Nanobody variants against a KaiA C-terminal domain-containing protein

The target is a KaiA C-terminal domain-containing protein from the Bacteroidota/Chlorobiota group.

Target sequence: MTDYRYILSDLKKHLQNKYGNSIKDVILFGSRARGDSMEFSDYDILIVLNTNYSWRDEDKILDLCYDIDLKYNILIDAHLISKNELNTIRGRQPVFINAIKSGIYA

Starting nanobody binder, numbered sequentially rather than by an antibody scheme: QVQLVESGGGLVQAGGSLRLSCAASGSSFSIYKMGWYRQAPGKQRELVAAIYRGGRTLYGDFVKGRFTISRGNAKNTVYLQMNSLSVEDTAVYYCAAWARLEGEPPEKYWGQGTQVTVSS

Computed backbone of the complex, before any changes:
């Protein structure tokens, strides 16, 4: 039970405690989601928001991810995207498409 | 772009000390955290220490008490003070920074690494 699914659930809950329904999805992607990671690889995590966000919101969300880093002795490499951005050029980048299609959802 | 410049590595006898430094430079960026990883021959790269912009620190389980990460007087500079070194601490030590360039999402940047060799 030290697996990434427990960590993802805890991260989502932690984010929702502060941001409520603005937190839509928390998705693990990259090498850890594919199962080909080295033990000390960072956790690539996409956070999808229901609402638009400012850089200040992003700063606060990243600070909340640090609480999870410290709790589990891991390093999260967090990325944010809003629902509205998904239909823009940014949302069409392969990294976001692949995370949404093939990532592990909290 | 963000450039990380490491220094302070070298050869030291067991029981000795070294201080590593890392400075991040570039234009129009901000840092969320900086840290140190190490990789010994035949082993995976592992976390040594990280310091978050709020000042909180995180250490790998094996280095607690012997190593201390701290900020320098200059912004975007961190030090790793390594005391009571043993042969098992021999590795390449890499600086990392999680930083945002203005107008860009946050990204992780790596230094080129500095060799630390501990002789018995």
């Amino acid at each position: 039970m030290t697996d990434y699914r427990y960590i993802l659930s805890d991260l989502k809950k932690h984010l929702q405690n502060k941001y409520g329904n603005s937190i839509k999805d928390v998705i693990l992607f990259g090498s850890r989601a594919r199962g080909d990671s080295m033990e000390f690889s960072d956790y690539d995590i996409l956070i999808v928001l229901n609402t638009n966000y400012s850089w200040r919101d992003e700063d606060k969300i990243l600070d909340l991810c640090y609480d999870i880093d410290l709790k589990y002795n891991i390093l999260i490499d967090a990325h944010l995207i809003s629902k509205n951005e998904l239909n823009t050029i940014r949302g069409r980048q392969p990294v976001f498409i692949n995370a949404i299609k093939s990532g592990i959802y909290a | 772009q963000v450039q990380l410049v490491e220094s302070g590595g070298g050869l030291v006898q067991a029981g000795g000390s070294l201080r590593l430094s890392c400075a991040a430079s570039g234009s129009s960026f901000s840092i969320y955290k900086m840290g140190w990883y190490r990789q010994a021959p035949g082993k995976q790269r592992e976390l040594v220490a990280a310091i978050y912009r709020g000042g909180r620190t995180l250490y790998g389980d094996f280095v607690k008490g012997r190593f201390t990460i701290s900020r320098g007087n200059a912004k975007n500079t961190v030090y790793l003070q390594m005391n009571s070194l043993s042969v098992e601490d021999t590795a390449v030590y890499y600086c990392a920074a999680w930083a945002r360039l203005e107008g860009e999402p946050p990204e992780k940047y790596w230094g080129q690494g500095t060799q630390v060799t501990v002789s018995s």

All structures and binding outcomes described here are computed predictions, not measurements.

Round 1. Compared with the starting design, our first template, the binder carrying R53->T and W98->I shows a large loss of predicted affinity. In the template, R53 in CDR2 forms salt bridges with target D59 and D63, while W98 in CDR3 rests against target L75. Threonine removes the charge and isoleucine the broad ring. Either could matter, but the variant cannot be placed reliably on the target, so its contacts are unknown.

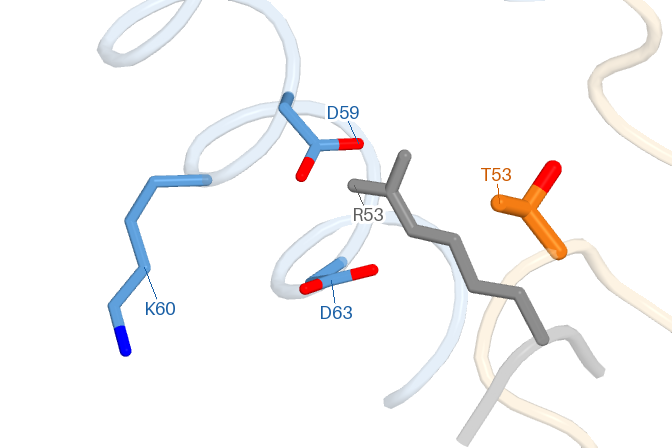
R53->T near target D59, K60 and D63, with the old side chain in gray, the new one in orange and target residues in blue. Dashes in these pictures mark polar contacts in a single prediction; the description keeps to bonds found in a majority of the models.

Round 2. As a result of K33->R and K108->S, predicted affinity falls. Binder K33 in CDR1 pairs with target D69, and binder K108 in CDR3 with target D42. Arginine keeps a positive charge whereas serine does not, making K108->S the likelier cause, although the modelled complex is too uncertain to confirm this.

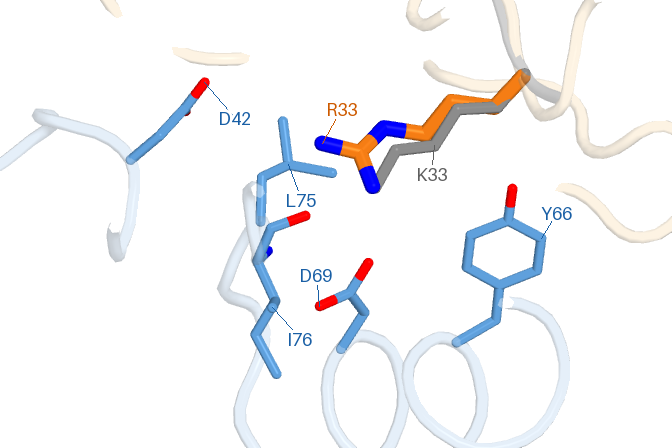
K33->R, overlaid on the template's pose, with target D42, Y66, D69, L75 and I76.

Round 3. Following R53->K and R100->K, the complex shows impaired binding in the model. Both binder arginines face an acidic helix, with R100 bridging to target E58 and D59. No dependable pose emerges, even though lysine preserves both charges. Arginine's reach and flat, hydrogen-bonding tip may therefore matter at one or both sites.

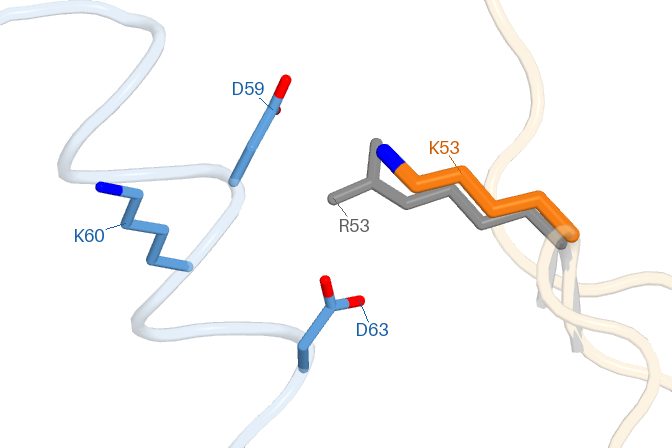
R53->K, overlaid on the template's pose, beside target D59, K60 and D63.

Round 4. In the Y32->M and K33->R variant, the predicted interaction is strengthened. Binder Y32 hydrogen-bonds to target D59 and touches target L62, while M32 simply lies against that aspartate. Binder R33 keeps the lysine's contacts with target D69 and L75, adding a salt bridge to target D77 and a hydrogen bond to the backbone of target I76. Binder W98 also gains contact with target H79. Arginine's wider network is a plausible explanation, though neither substitution is tested alone. This variant becomes the template.

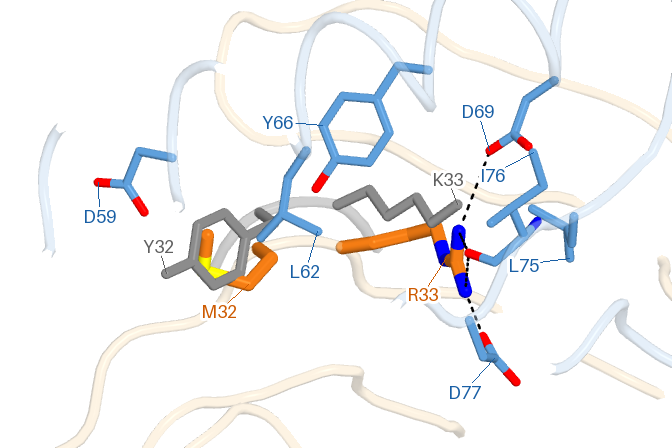
Y32->M and K33->R among target D59, L62, Y66, D69, L75, I76 and D77.

Round 5. Compared with the template, the binder carrying E104->Y shows essentially no change in predicted affinity. Neither side chain makes a lasting contact with the target from this CDR3 position, which probably explains why such different chemistry is tolerated. The template keeps E104.

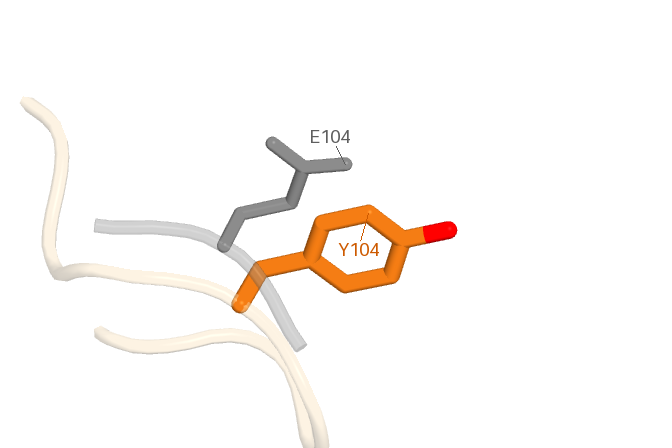
E104->Y, with no target residue near enough to be drawn.

Round 6. As a result of L58->G and P105->A, predicted affinity drops sharply. Binder L58 in CDR2 sits against target L70 and N73, and binder P105 in CDR3 against target R90. Both substitutions remove nonpolar surface and loosen the backbone. With no trustworthy structure for the variant, their effects cannot be separated.

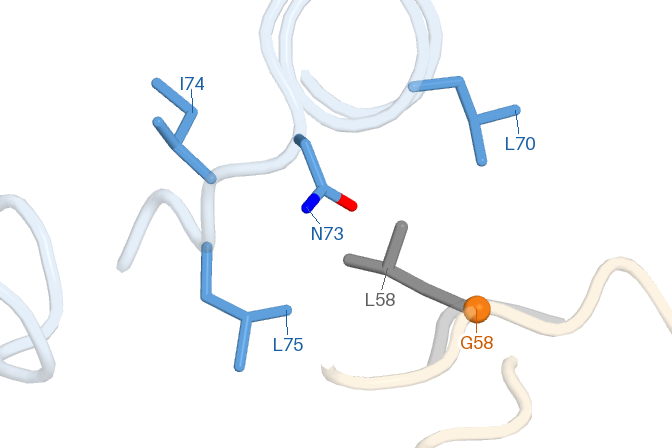
L58->G, overlaid on the template's pose, with target L70, N73, I74 and L75.

Round 7. Following Y59->F and R100->L, modelled binding is severely impaired. Binder Y59 only grazes target N73, whereas binder R100 forms salt bridges with target E58 and D59. The variant's placement is unresolved, but leucine cannot pair with those acids, so suspicion falls mainly on position 100.

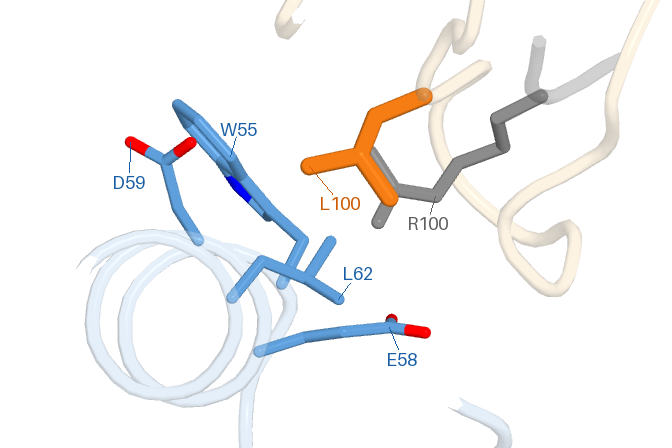
R100->L beside target W55, E58, D59 and L62.

Round 8. In the Y52->L and L101->V variant, the predicted interaction is greatly weakened. Binder Y52 lies against target Y66 and D69 and hydrogen-bonds to the latter, while binder L101 has no consistent partner. Losing the tyrosine's ring and hydroxyl is the more likely cause, an inference that rests on the template because the variant has no settled pose.

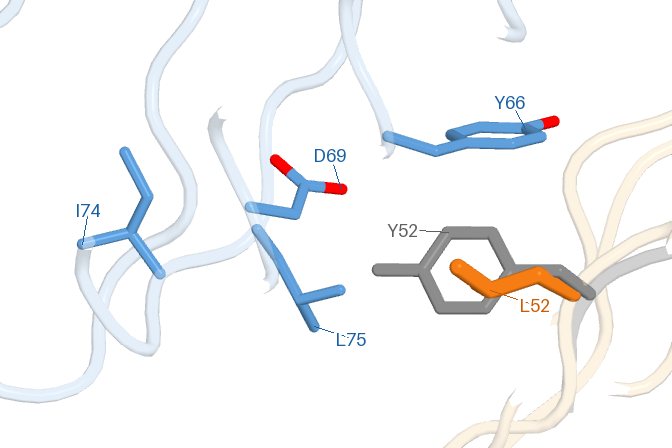
Y52->L, overlaid on the template's pose, with target Y66, D69, I74 and L75.

Round 9. Compared with the template, the binder carrying R100->P and G103->S shows a large loss of predicted affinity. Binder G103 makes no stable contact, but proline at 100 removes the charge that pairs with target E58 and D59 and may also distort CDR3. The model leaves the new arrangement uncertain.

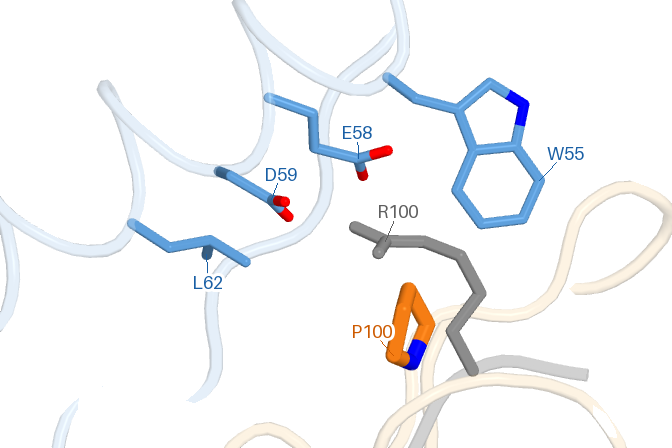
R100->P, overlaid on the template's pose, near target W55, E58, D59 and L62.

Round 10. As a result of Y59->H and W98->I, predicted affinity declines. Histidine at binder position 59 brushes target N73 much as tyrosine does. The clearer change is at 98, where tryptophan presses against target D77 and H79 but isoleucine only skims target Y66 and D77. The smaller side chain seems to fill this space poorly, and a new contact between binder P106 and target L62 does not compensate.

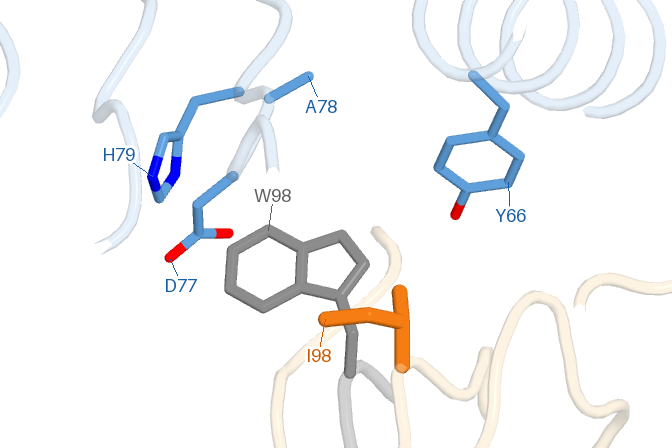
W98->I with target Y66, D77, A78 and H79.

Round 11. Following R56->Y and L58->N, the complex is predicted to bind far more weakly. Binder R56 forms a salt bridge with target D67, and both original side chains touch target L70. Tyrosine removes a charge, while asparagine puts a polar amide beside that nonpolar leucine. The variant cannot be positioned with confidence, and neither substitution can be singled out.

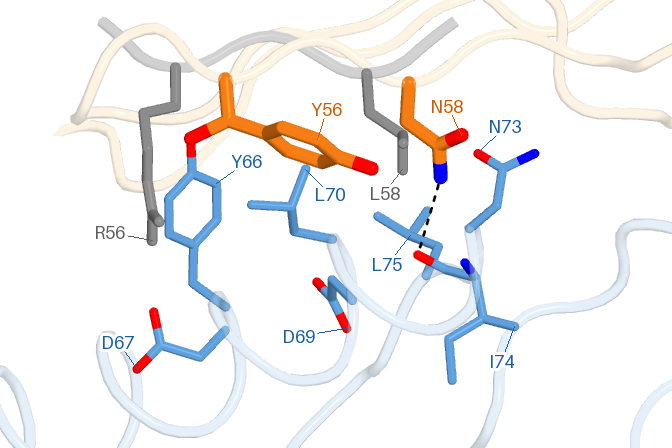
R56->Y and L58->N near target residues including D67, L70, N73 and L75.

Round 12. In the R53->Y and L58->P variant, the modelled interaction is much weaker. Tyrosine cannot reproduce the salt bridges to target D59 and D63. Proline constrains the backbone and replaces the leucine that meets target L70 and N73. Either could disrupt CDR2 binding, and no reliable geometry is available to distinguish them.

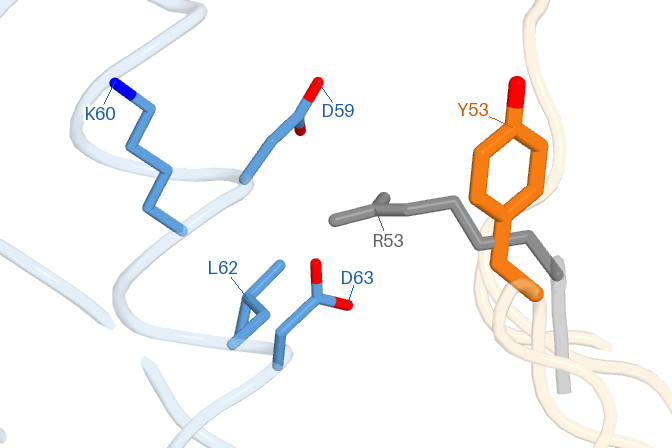
R53->Y, overlaid on the template's pose, with target D59, K60, L62 and D63.

Round 13. Compared with the template, the binder carrying R100->L alone shows a steep loss of predicted affinity. This substitution is thus enough to produce a drop like that in round 7. Although the new contacts are undetermined, the result suggests that a hydrophobic side chain cannot stand in for arginine opposite target E58 and D59.

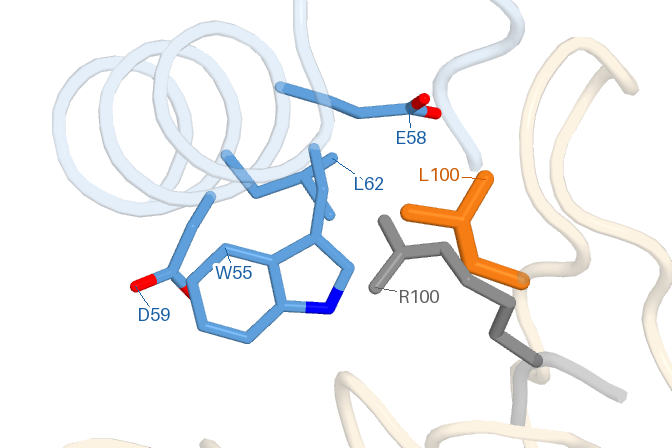
R100->L facing target W55, E58, D59 and L62.

Round 14. As a result of R53->Y alone, much of the predicted affinity is lost. The binder no longer has a well-defined position, even with L58 intact. An aromatic ring appears to be a poor replacement for the arginine that pairs with target D59 and D63 and hydrogen-bonds to the backbone of the former.

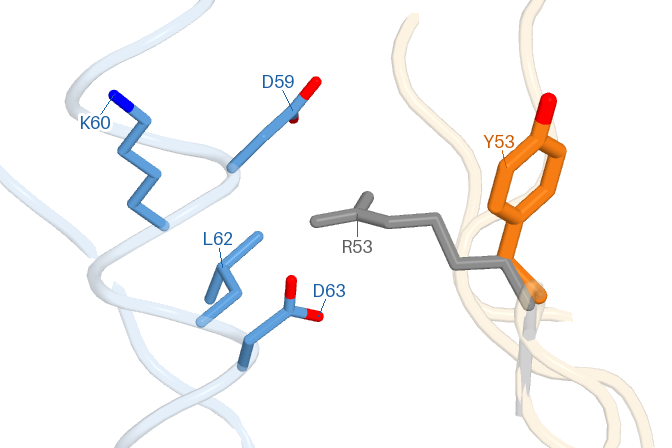
R53->Y, superimposed on the template's pose, beside target D59, K60, L62 and D63.

Round 15. Following G103->E, the complex shows greatly improved predicted binding. Where glycine has no steady partner, glutamate lies against target W55 and hydrogen-bonds to it. Binder M32 and R33 also gain contact with target Y66. The benefit may come from this added CDR3 anchor, from a less flexible loop, or from both. E103 is carried into the template.

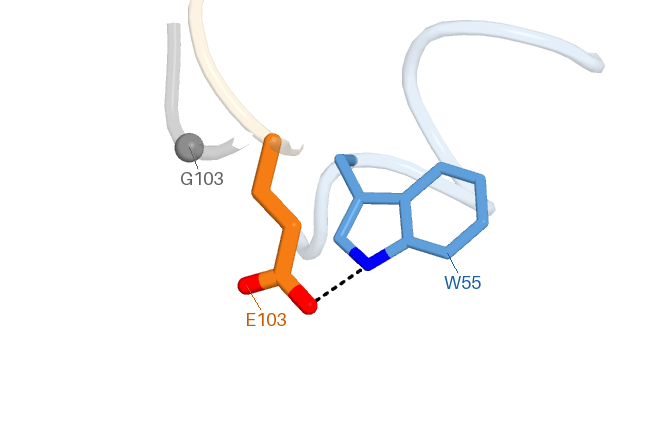
G103->E beside target W55, with the earlier binder overlaid on the variant's pose.

Round 16. In the Y59->S variant, the predicted interaction is preserved at about the same strength. Tyrosine makes only glancing contact with target N73, and serine hydrogen-bonds to that residue through the backbone. Such a bond needs no particular side chain, which may explain why the ring is dispensable. The template retains Y59.

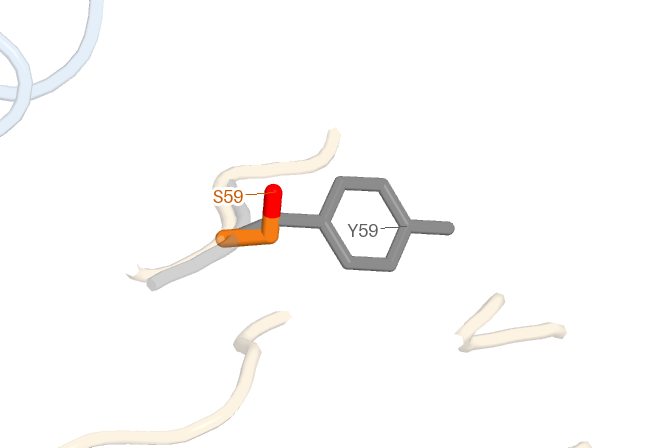
Y59->S, with no target residue close enough to be shown.

Round 17. Compared with the template, the binder carrying L58->R shows a large loss of predicted affinity. Leucine fits against target L70 and N73, whereas the arginine variant finds no convincing placement. Together with the paired substitutions to glycine, asparagine and proline, this suggests that the site favors leucine's shape and nonpolar surface. Positive charge does not suit every part of this acidic target.

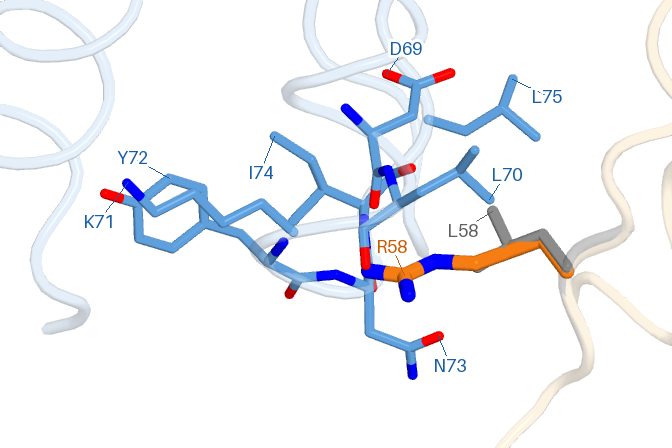
L58->R, overlaid on the template's pose, with target residues D69 through L75.

Round 18. As a result of R56->D and P106->V, predicted affinity rises. Binder D56 still touches target L70 but gives up the salt bridge to target D67. Binder V106 keeps proline's contacts with target E58 and L62 and adds a backbone hydrogen bond to that glutamate, plausibly because valine has the amide hydrogen that proline lacks. Elsewhere, binder F62 meets target F40, while binder R33 loses its salt bridge to target D77, binder W98 its packing against the same residue, and binder R53 its bond to the backbone of target D59. These mixed changes do not show which substitution earns the gain. Both enter the template.

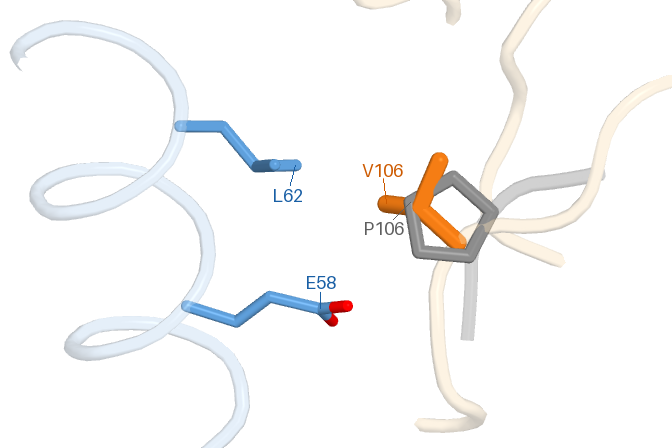
P106->V with target E58 and L62.

Round 19. Following W98->G and E103->G, modelled binding is severely impaired. In the template, W98 touches target L75 and hydrogen-bonds to target D77, while E103 rests on target W55. The glycines remove both side chains, and no clear pose remains. Round 15 suggests that reverting position 103 is costly, and losing the tryptophan may add to that. The template is unchanged.

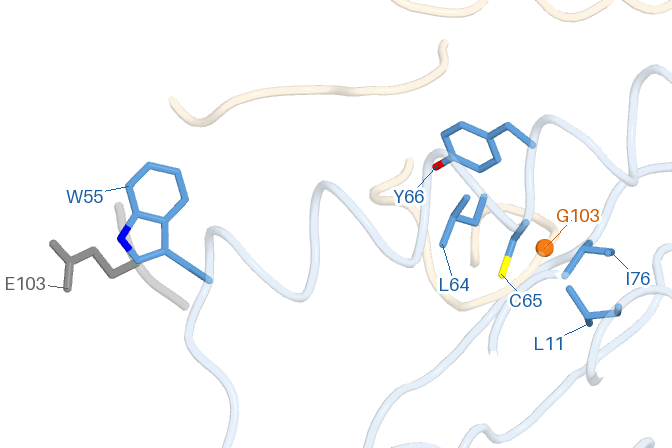
E103->G, overlaid on the template's pose, with target residues including W55, Y66 and I76.

The best design overall is the round 18 variant, which carries Y32->M, K33->R, R56->D, G103->E and P106->V and is predicted to bind far better than the starting design.

Final sequence: QVQLVESGGGLVQAGGSLRLSCAASGSSFSIMRMGWYRQAPGKQRELVAAIYRGGDTLYGDFVKGRFTISRGNAKNTVYLQMNSLSVEDTAVYYCAAWARLEEEPVEKYWGQGTQVTVSS

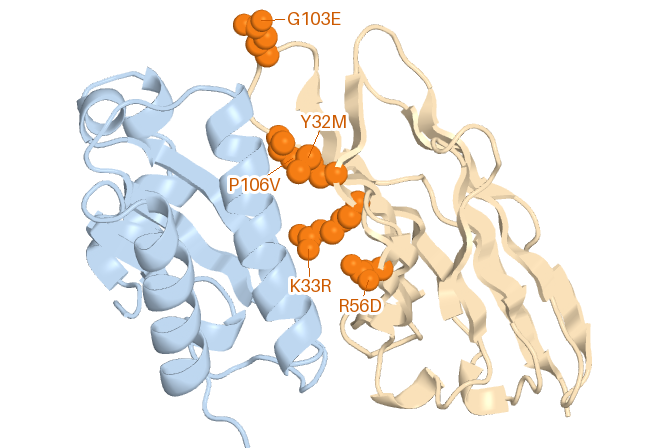
The whole final complex, with the target in pale blue, the binder in pale orange and side chains that differ from the start as orange spheres.

The predictions favor a binder that meets the target's acidic residues with well-placed arginines. Binder R53 pairs with target D59 and D63, and binder R100 with target E58 and D59. Single substitutions support both, and replacing the two with lysines lowers predicted affinity. Evidence from paired substitutions also favors arginine at 33 facing target D69, alongside methionine at 32, and lysine at 108 facing target D42.

Around these charges, the model prefers close-fitting nonpolar and aromatic side chains: leucine at 58 near target N73 and L75 and, less certainly, tyrosine at 52 against target Y66 and tryptophan at 98 beside target L75 and D77. Glutamate at 103, reaching target W55, gives the clearest predicted gain. Valine at 106 and aspartate at 56 are favored as a pair, so the salt bridge to target D67 appears dispensable.

Binder positions 59 and 104 each tolerate a very different side chain. What the predictions advise against is neutralizing R53 or R100, making position 58 charged, polar or tiny, trimming the aromatic rings at 52 and 98, or returning position 103 to glycine.